# Shaping a minibinder for the RWD domain of RWD domain-containing protein 3

How does a small protein cover a hydrophobic patch while also satisfying the charged and polar groups around it? Burying nonpolar surface is favorable, but a polar group that loses its water needs a new partner. This site on the RWD domain of Xenopus tropicalis RWD domain-containing protein 3 poses that problem to an 86-residue minibinder.

Target sequence: EEVAALSAIYCRDGECEVLSSSVNGITVMIQTGVQGITGSEIHLKLIFDLPVEYPSSLPNISVSSEELTRAQRKDLRDKLVEQAKQHILEPMIHDLVVWTQQNLNNLI

Starting binder: SPANQNMSLNGYLYALLRAPSDEEAEAYLRALKRKVREGLARISEGAARLVLRLLERFIKSVIKNPDFSERAKARARAFLEFVRSQ

Computed backbone of the complex, before any changes:
């Protein structure tokens, strides 16, 4: 049900994609843009590996972006992991994307 | 035209919050309401309730965030009323 909800919210082509689905878990990618301080858009691919126990366990989170440095991507990922801890036991992917959209400019 | 950008639900939501005029905000709000209705009609009742819960959580995070203007927060509250009516 969470993936269906994400697909409804992030409904443009390629914005929300299930990259894999198996008995061991599901991997979801959300693409989003954030307007940077200079006005140019920063494009992010956020990849969430959801184990079978999710949301009782944390997702594995990967960050990809052509506009961010390697250090910035790592910092964002680390902060998202900390944010995920605040949402344990609840569907959290939308909240993590929202947090990123509202806070990215404070990290760069 | 703002309403013709064919954005995602998430895209229309940020466009609403950041609209430069109340006229454009109204157009984005109308488009956003349409996108919500269309999206909810295409998914299960359980997924629809989850969408509405997630949208409400997002709107509340906007209202609590000091980085959003009072104008943006007023627009968020208008959308919250719509979400709660669904």
């Amino acid at each position: 049900e969470e993936v269906a909800a994400l697909s409804a919210i992030y409904c443009r082509d390629g914005e929300c994609e299930v990259l894999s689905s198996s008995v061991n878990g599901i991997t979801v990618m959300i693409q989003t843009g954030v307007q940077g301080i200079t006005g140019s858009e920063i494009h992010l691919k956020l990849i969430f590996d959801l184990p079978v126990e999710y949301p009782s366990s944390l997702p594995n989170i990967s960050v990809s972006s052509e506009e961010l440095t390697r250090a910035q991507r790592k910092d964002l990922r680390d902060k998202l992991v900390e944010q995920a801890k605040q949402h344990i036991l609840e569907p959290m992917i939308h909240d993590l994307v929202v947090w990123t959209q509202q806070n990215l400019n404070n990290l760069i | 035209s703002p309403a013709n950008q064919n954005m995602s639900l998430n895209g229309y939501l940020y466009a609403l919050l950041r609209a430069p005029s109340d006229e454009e905000a109204e157009a984005y709000l109308r488009a956003l309401k349409r996108k919500v209705r269309e999206g909810l009609a295409r998914i299960s009742e359980g997924a629809a309730r989850l969408v509405l819960r997630l949208l409400e959580r997002f709107i509340k995070s906007v209202i609590k965030n000091p980085d959003f203007s009072e104008r943006a927060k007023a627009r968020a509250r208008a959308f919250l009323e719509f979400v709660r009516s669904q």

Every structure and every shift in binding described here comes from computation, with nothing measured at the bench. Each design changes one or two binder residues and is compared with the working design, the best so far.

## Helices 1 and 3 and their flanking loops

What happens if we change leucine 13 to phenylalanine, at a helix 1 position with no lasting target contact? The design ranks about the same, so we keep the start. Phe13 finds no partner either. Binder Leu9 and Asn10 lose their contacts while Lys35 and Ile43 reach target Cys11 and Ala8, perhaps an even trade.

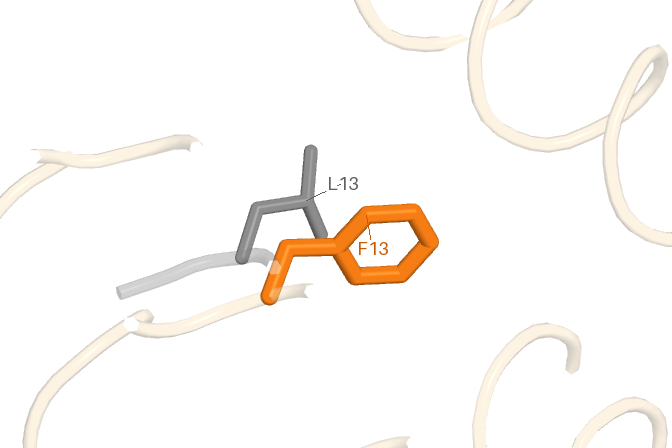
Leucine 13 to phenylalanine, with the old side chain gray and the new orange; target residues, blue in close-ups, are too distant to appear here. Only one of the repeated predictions is pictured each time, with dashes for its possible hydrogen bonds; the description keeps to bonds found in a majority of the models.

What about arginine 53 to tyrosine, where helix 3 grazes target Glu90 and Pro91? This design ranks lower. Tyr53 only brushes Glu90, so losing a positive charge near that acid may be the cost.

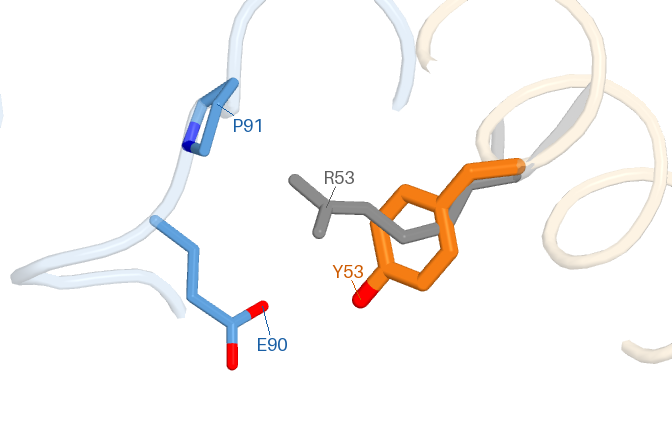
Arginine 53 to tyrosine, beside target Glu90 and Pro91.

Suppose we change asparagine 10 to phenylalanine and arginine 57 to asparagine? Binder Asn10 shares a backbone hydrogen bond with target Ile9 and rests against target Tyr10. Arg57 bonds to the backbone of target Pro91 and forms a salt bridge with target Asp95. The modelled interface deteriorates sharply, and the binder can no longer be placed reliably. Polar anchoring is probably lost, but either change could be responsible.

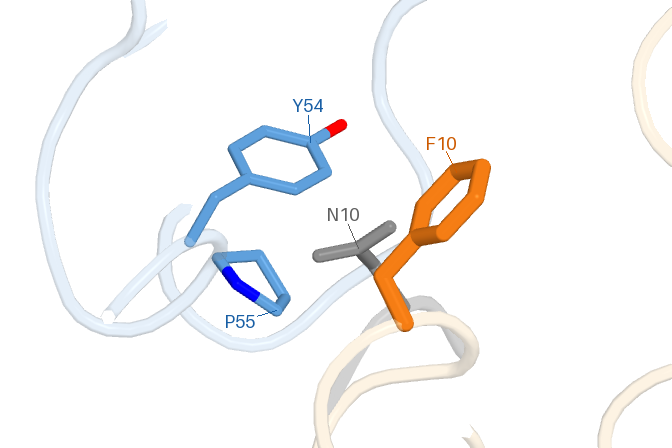
Asparagine 10 to phenylalanine, with the old binder overlaid on the new pose near target Tyr54 and Pro55.

How does helix 3 take glutamate 45 to proline with leucine 54 to arginine? Glu45 has no regular partner, while Leu54 lies against target Ile9 and His94. The pair underperforms in silico. The binder docks differently, with Arg54 against target Leu6, Gly25 and Ile26. A charge may fit poorly in the leucine's nonpolar seat, though proline could also disturb the helix.

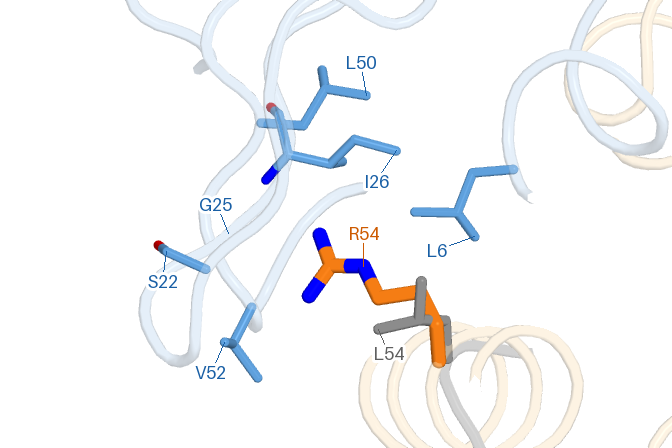
Leucine 54 to arginine, with the old binder overlaid on the new pose near target Leu6, Gly25 and Ile26.

And glutamate 56 to lysine with aspartate 67 to asparagine? Glu56 makes no consistent contact, and Asp67, in a loop, skims target Asn106. The pair is predicted to be harmless but brings no gain, so the start remains our working design. Neither new residue engages the target, and the loss of binder Arg57's bond to target Pro91 and binder Phe68's contact with target Gln102 seems tolerated.

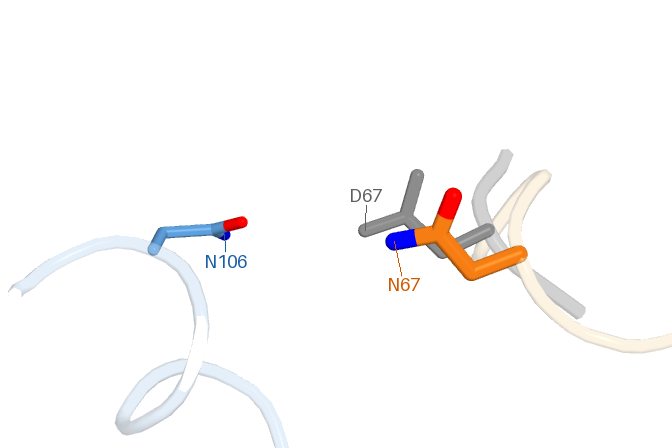
Aspartate 67 to asparagine, near target Asn106.

## The target's loop and the neighboring helix face

What follows from glycine 11 to glutamate, at a helix 1 position that has no steady hold on the target? The design ranks far higher and becomes the working design. Glu11 lies against target Arg12 and forms a salt bridge with it, which apparently outweighs the like charge of nearby target Glu15. Replacing glycine may also steady the helix. Elsewhere, binder Ser8 meets target Cys11, and Ser44 bonds to target Glu1.

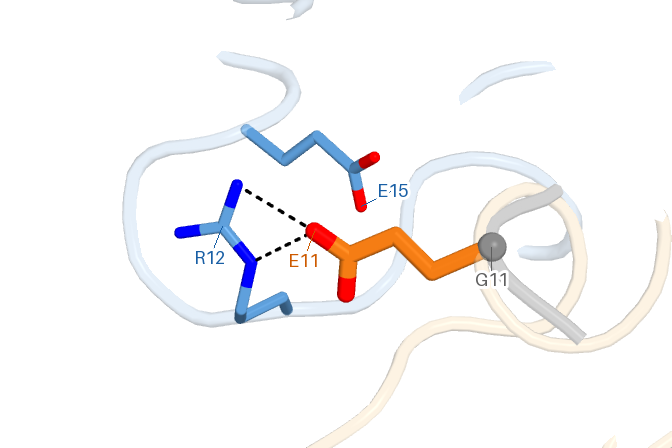
Glycine 11 to glutamate, with target Arg12 and Glu15.

Now, what of asparagine 10 to aspartate together with phenylalanine 58 to glutamine? Asn10 sits at target Ile9 and Tyr10, and Phe58, on helix 3, leans on target Val98. The modelled interface improves greatly, and both changes carry forward. Asp10 keeps the old contacts and adds a hydrogen bond to target Gln101, despite lying near target Glu15. Gln58 still touches Val98 and now also meets target His94, hydrogen bonding to it. Either new bond could help, and this design cannot separate them.

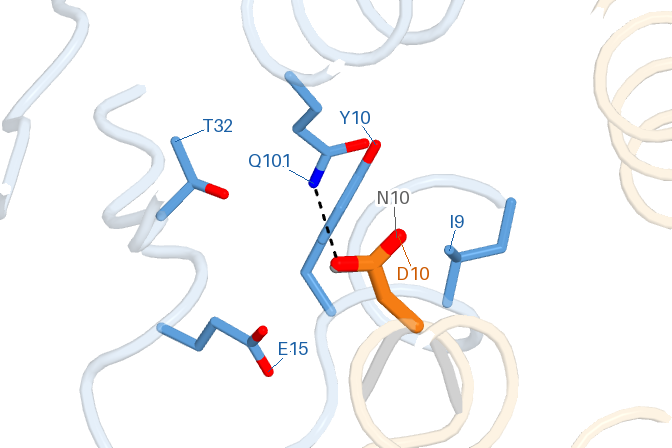
Asparagine 10 to aspartate, among target Ile9, Tyr10, Glu15, Thr32 and Gln101.

What would you expect from leucine 9 to isoleucine with serine 61 to threonine? Binder Leu9 touches target Ile9, and Ser61 hydrogen bonds to target Gln102. The pair ranks slightly higher and is kept. Both contacts persist, and binder Ile9 adds a backbone hydrogen bond with target Ile9. Both new side chains branch close to the backbone, which may subtly adjust the fit.

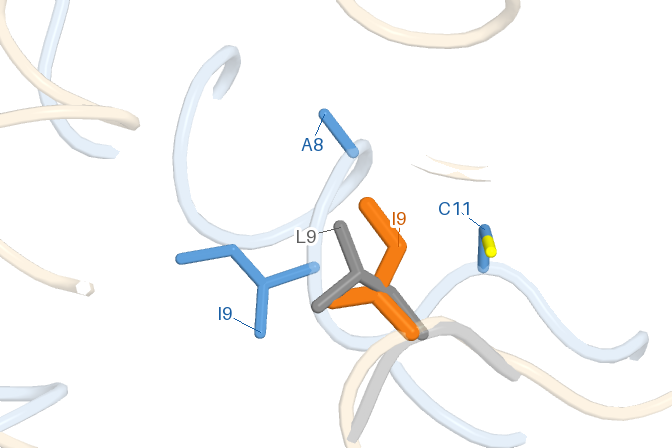
Leucine 9 to isoleucine, beside target Ala8, Ile9 and Cys11.

## Along the target's first helix and the loop beyond

How do leucine 50 to histidine and valine 51 to isoleucine fare? On helix 3, Leu50 covers target Glu1, Glu2 and Ala5, while Val51 meets target Ala5 and Ile9. The design underperforms in silico by a wide margin. His50 no longer reaches Glu2, and Ile51 extends to target Ala8. Binder Arg57 loses its bond to target Pro91, and Tyr14 shifts its bond from target Gln101 to Gln102. Added polarity or bulk at this close fit may displace the helices.

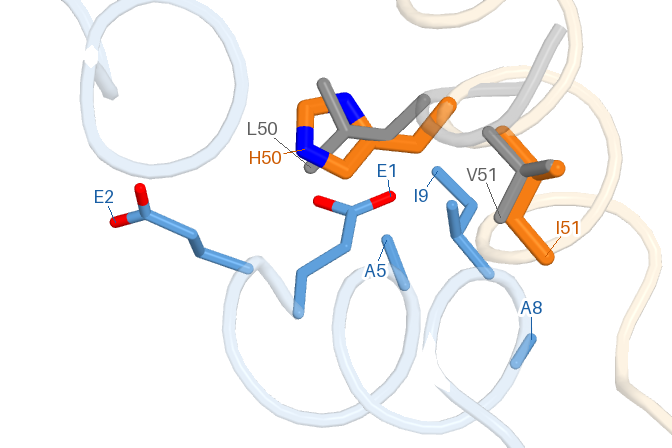
Leucine 50 to histidine and valine 51 to isoleucine, against target Glu1, Glu2, Ala5, Ala8 and Ile9.

What if serine 8 to threonine accompanies glutamine 58 to phenylalanine? Ser8, just before helix 1, touches target Tyr10 and Cys11 and bonds to target Glu15, while Gln58 engages target His94 and Val98. The combination is predicted to be very harmful. Thr8 still nestles against the loop and Phe58 against Val98, but the hydrogen bonds to Glu15 and His94 vanish. Packing alone seems a poor substitute, though each change's share is unknown.

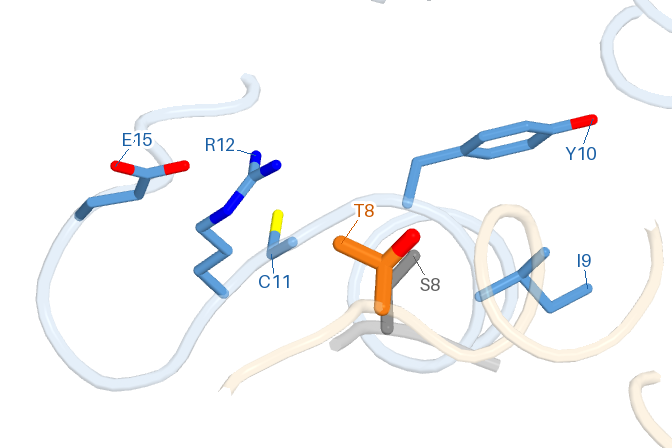
Serine 8 to threonine, with target Tyr10, Cys11, Arg12 and Glu15.

And serine 8 to aspartate with phenylalanine 68 to serine? Ser8 holds that bond to target Glu15, and loop residue Phe68 rests on target Gln102. This design ranks far lower. Asp8 puts a negative charge beside Glu15, Ser68 lets go of the target, and binder Asp10 trades its bonds to target Ile9 and Gln101 for target Tyr10 and His94. Repulsion and lost aromatic packing are both plausible causes.

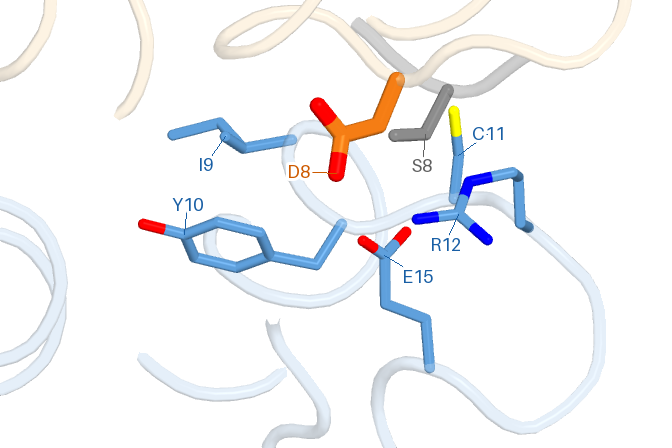
Serine 8 to aspartate, with target Tyr10, Cys11, Arg12 and Glu15.

## The target's glutamines and the rim of the site

Where do aspartate 10 to asparagine and glycine 46 to lysine leave us? Asp10 contacts target Ile9, Tyr10 and Gln101, and Gly46, on helix 3, scarcely reaches target Glu1. The ranking hardly moves, and the working design stands. Asn10 gives up the Gln101 bond but removes a like charge near target Glu15, while Lys46 forms a salt bridge with Glu1. These effects may cancel, or each may be small.

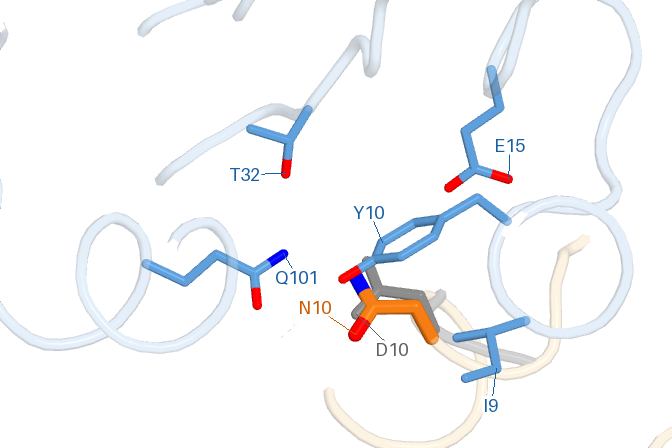
Aspartate 10 to asparagine, among target Ile9, Tyr10, Glu15 and Gln101.

What does serine 1 to asparagine do at the binder's tip, which has no stable target contact? It is predicted to be neutral and is not kept. Asn1 also stays unengaged, presumably explaining the tie.

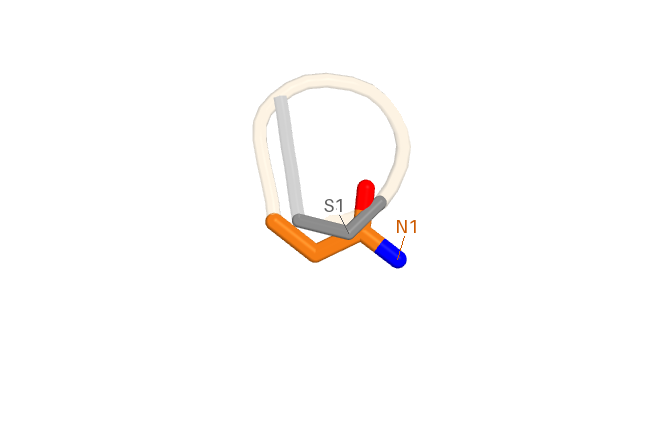
Serine 1 to asparagine, with no target residue near enough to draw.

How about tyrosine 14 to leucine, where the helix 1 tyrosine both touches and hydrogen bonds to target Gln101? The design ranks about level, so Tyr14 stays. Leu14 keeps the packing without the bond, suggesting that the hydroxyl contributes little.

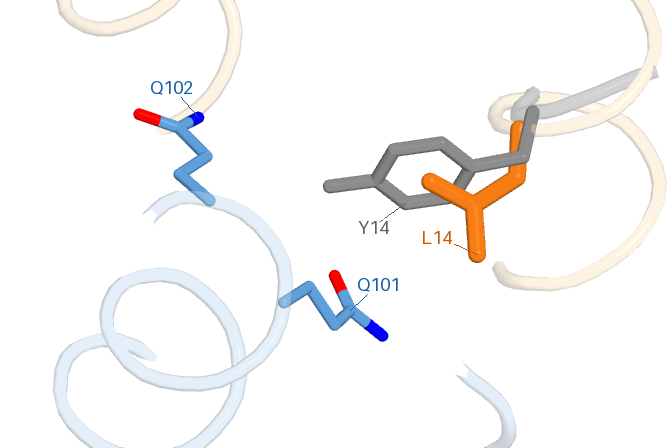
Tyrosine 14 to leucine, beside target Gln101 and Gln102.

What comes of pairing aspartate 10 to asparagine with asparagine 65 to serine? Asp10 bonds to target Ile9 and Gln101, and loop residue Asn65 to target Gln102. The modelled interface holds about steady, and neither change is adopted. Asn10 retains only target Ile9 and Tyr10, and Ser65 has no partner, though binder Tyr14 gains a bond to Gln102 that may compensate. Since asparagine again serves at position 10, Gln58 probably supplied much of the earlier paired gain, although no design isolates it.

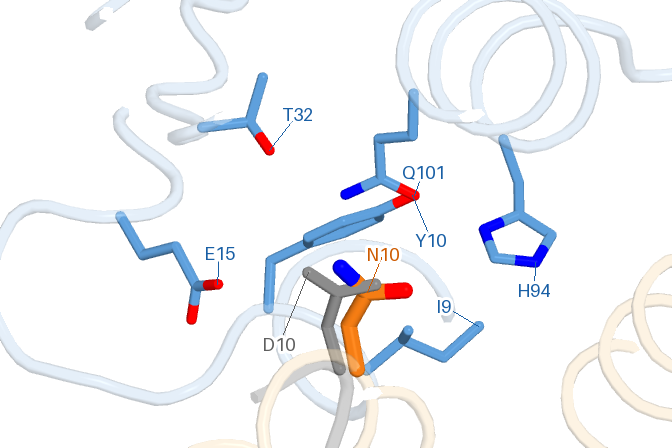
Aspartate 10 to asparagine, with target Ile9, Tyr10, Glu15, His94 and Gln101.

## The whole interface

The best design combines glycine 11 to glutamate, asparagine 10 to aspartate, phenylalanine 58 to glutamine, leucine 9 to isoleucine and serine 61 to threonine. It ranks far higher than the start, with a confidently predicted interface.

Its sequence: SPANQNMSIDEYLYALLRAPSDEEAEAYLRALKRKVREGLARISEGAARLVLRLLERQIKTVIKNPDFSERAKARARAFLEFVRSQ

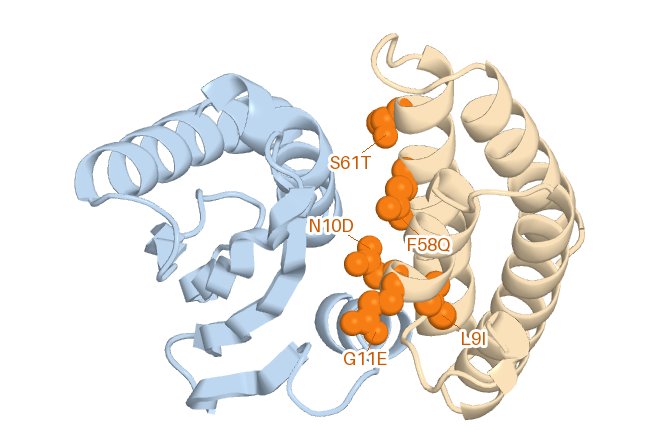
The final complex, with the target pale blue, the binder pale orange and side chains that differ from the start as orange spheres.

So what does this target want? At the start of binder helix 1, the predictions favor a small hydrogen bond donor at position 8 facing target Glu15, isoleucine or leucine at 9, aspartate or asparagine at 10 for backbone pairing with target Ile9, and glutamate at 11 opposite target Arg12.

Along helix 3, they favor aliphatic side chains at 50, 51 and 54 over target Ala5 and Ile9, arginines at 53 and 57 near target Glu90 and Asp95, glutamine at 58 for target His94, and a hydroxyl at 61 for target Gln102. Binder positions 1, 13, 14 and 65 look more forgiving.

The warnings come mostly from paired changes, so they are tentative for any single position. The predictions favor avoiding an acid or branching at 8, an aromatic ring at 10 or 58, added polarity or bulk at 50 and 51, a charge at 54, and shorter side chains at 57 or 68.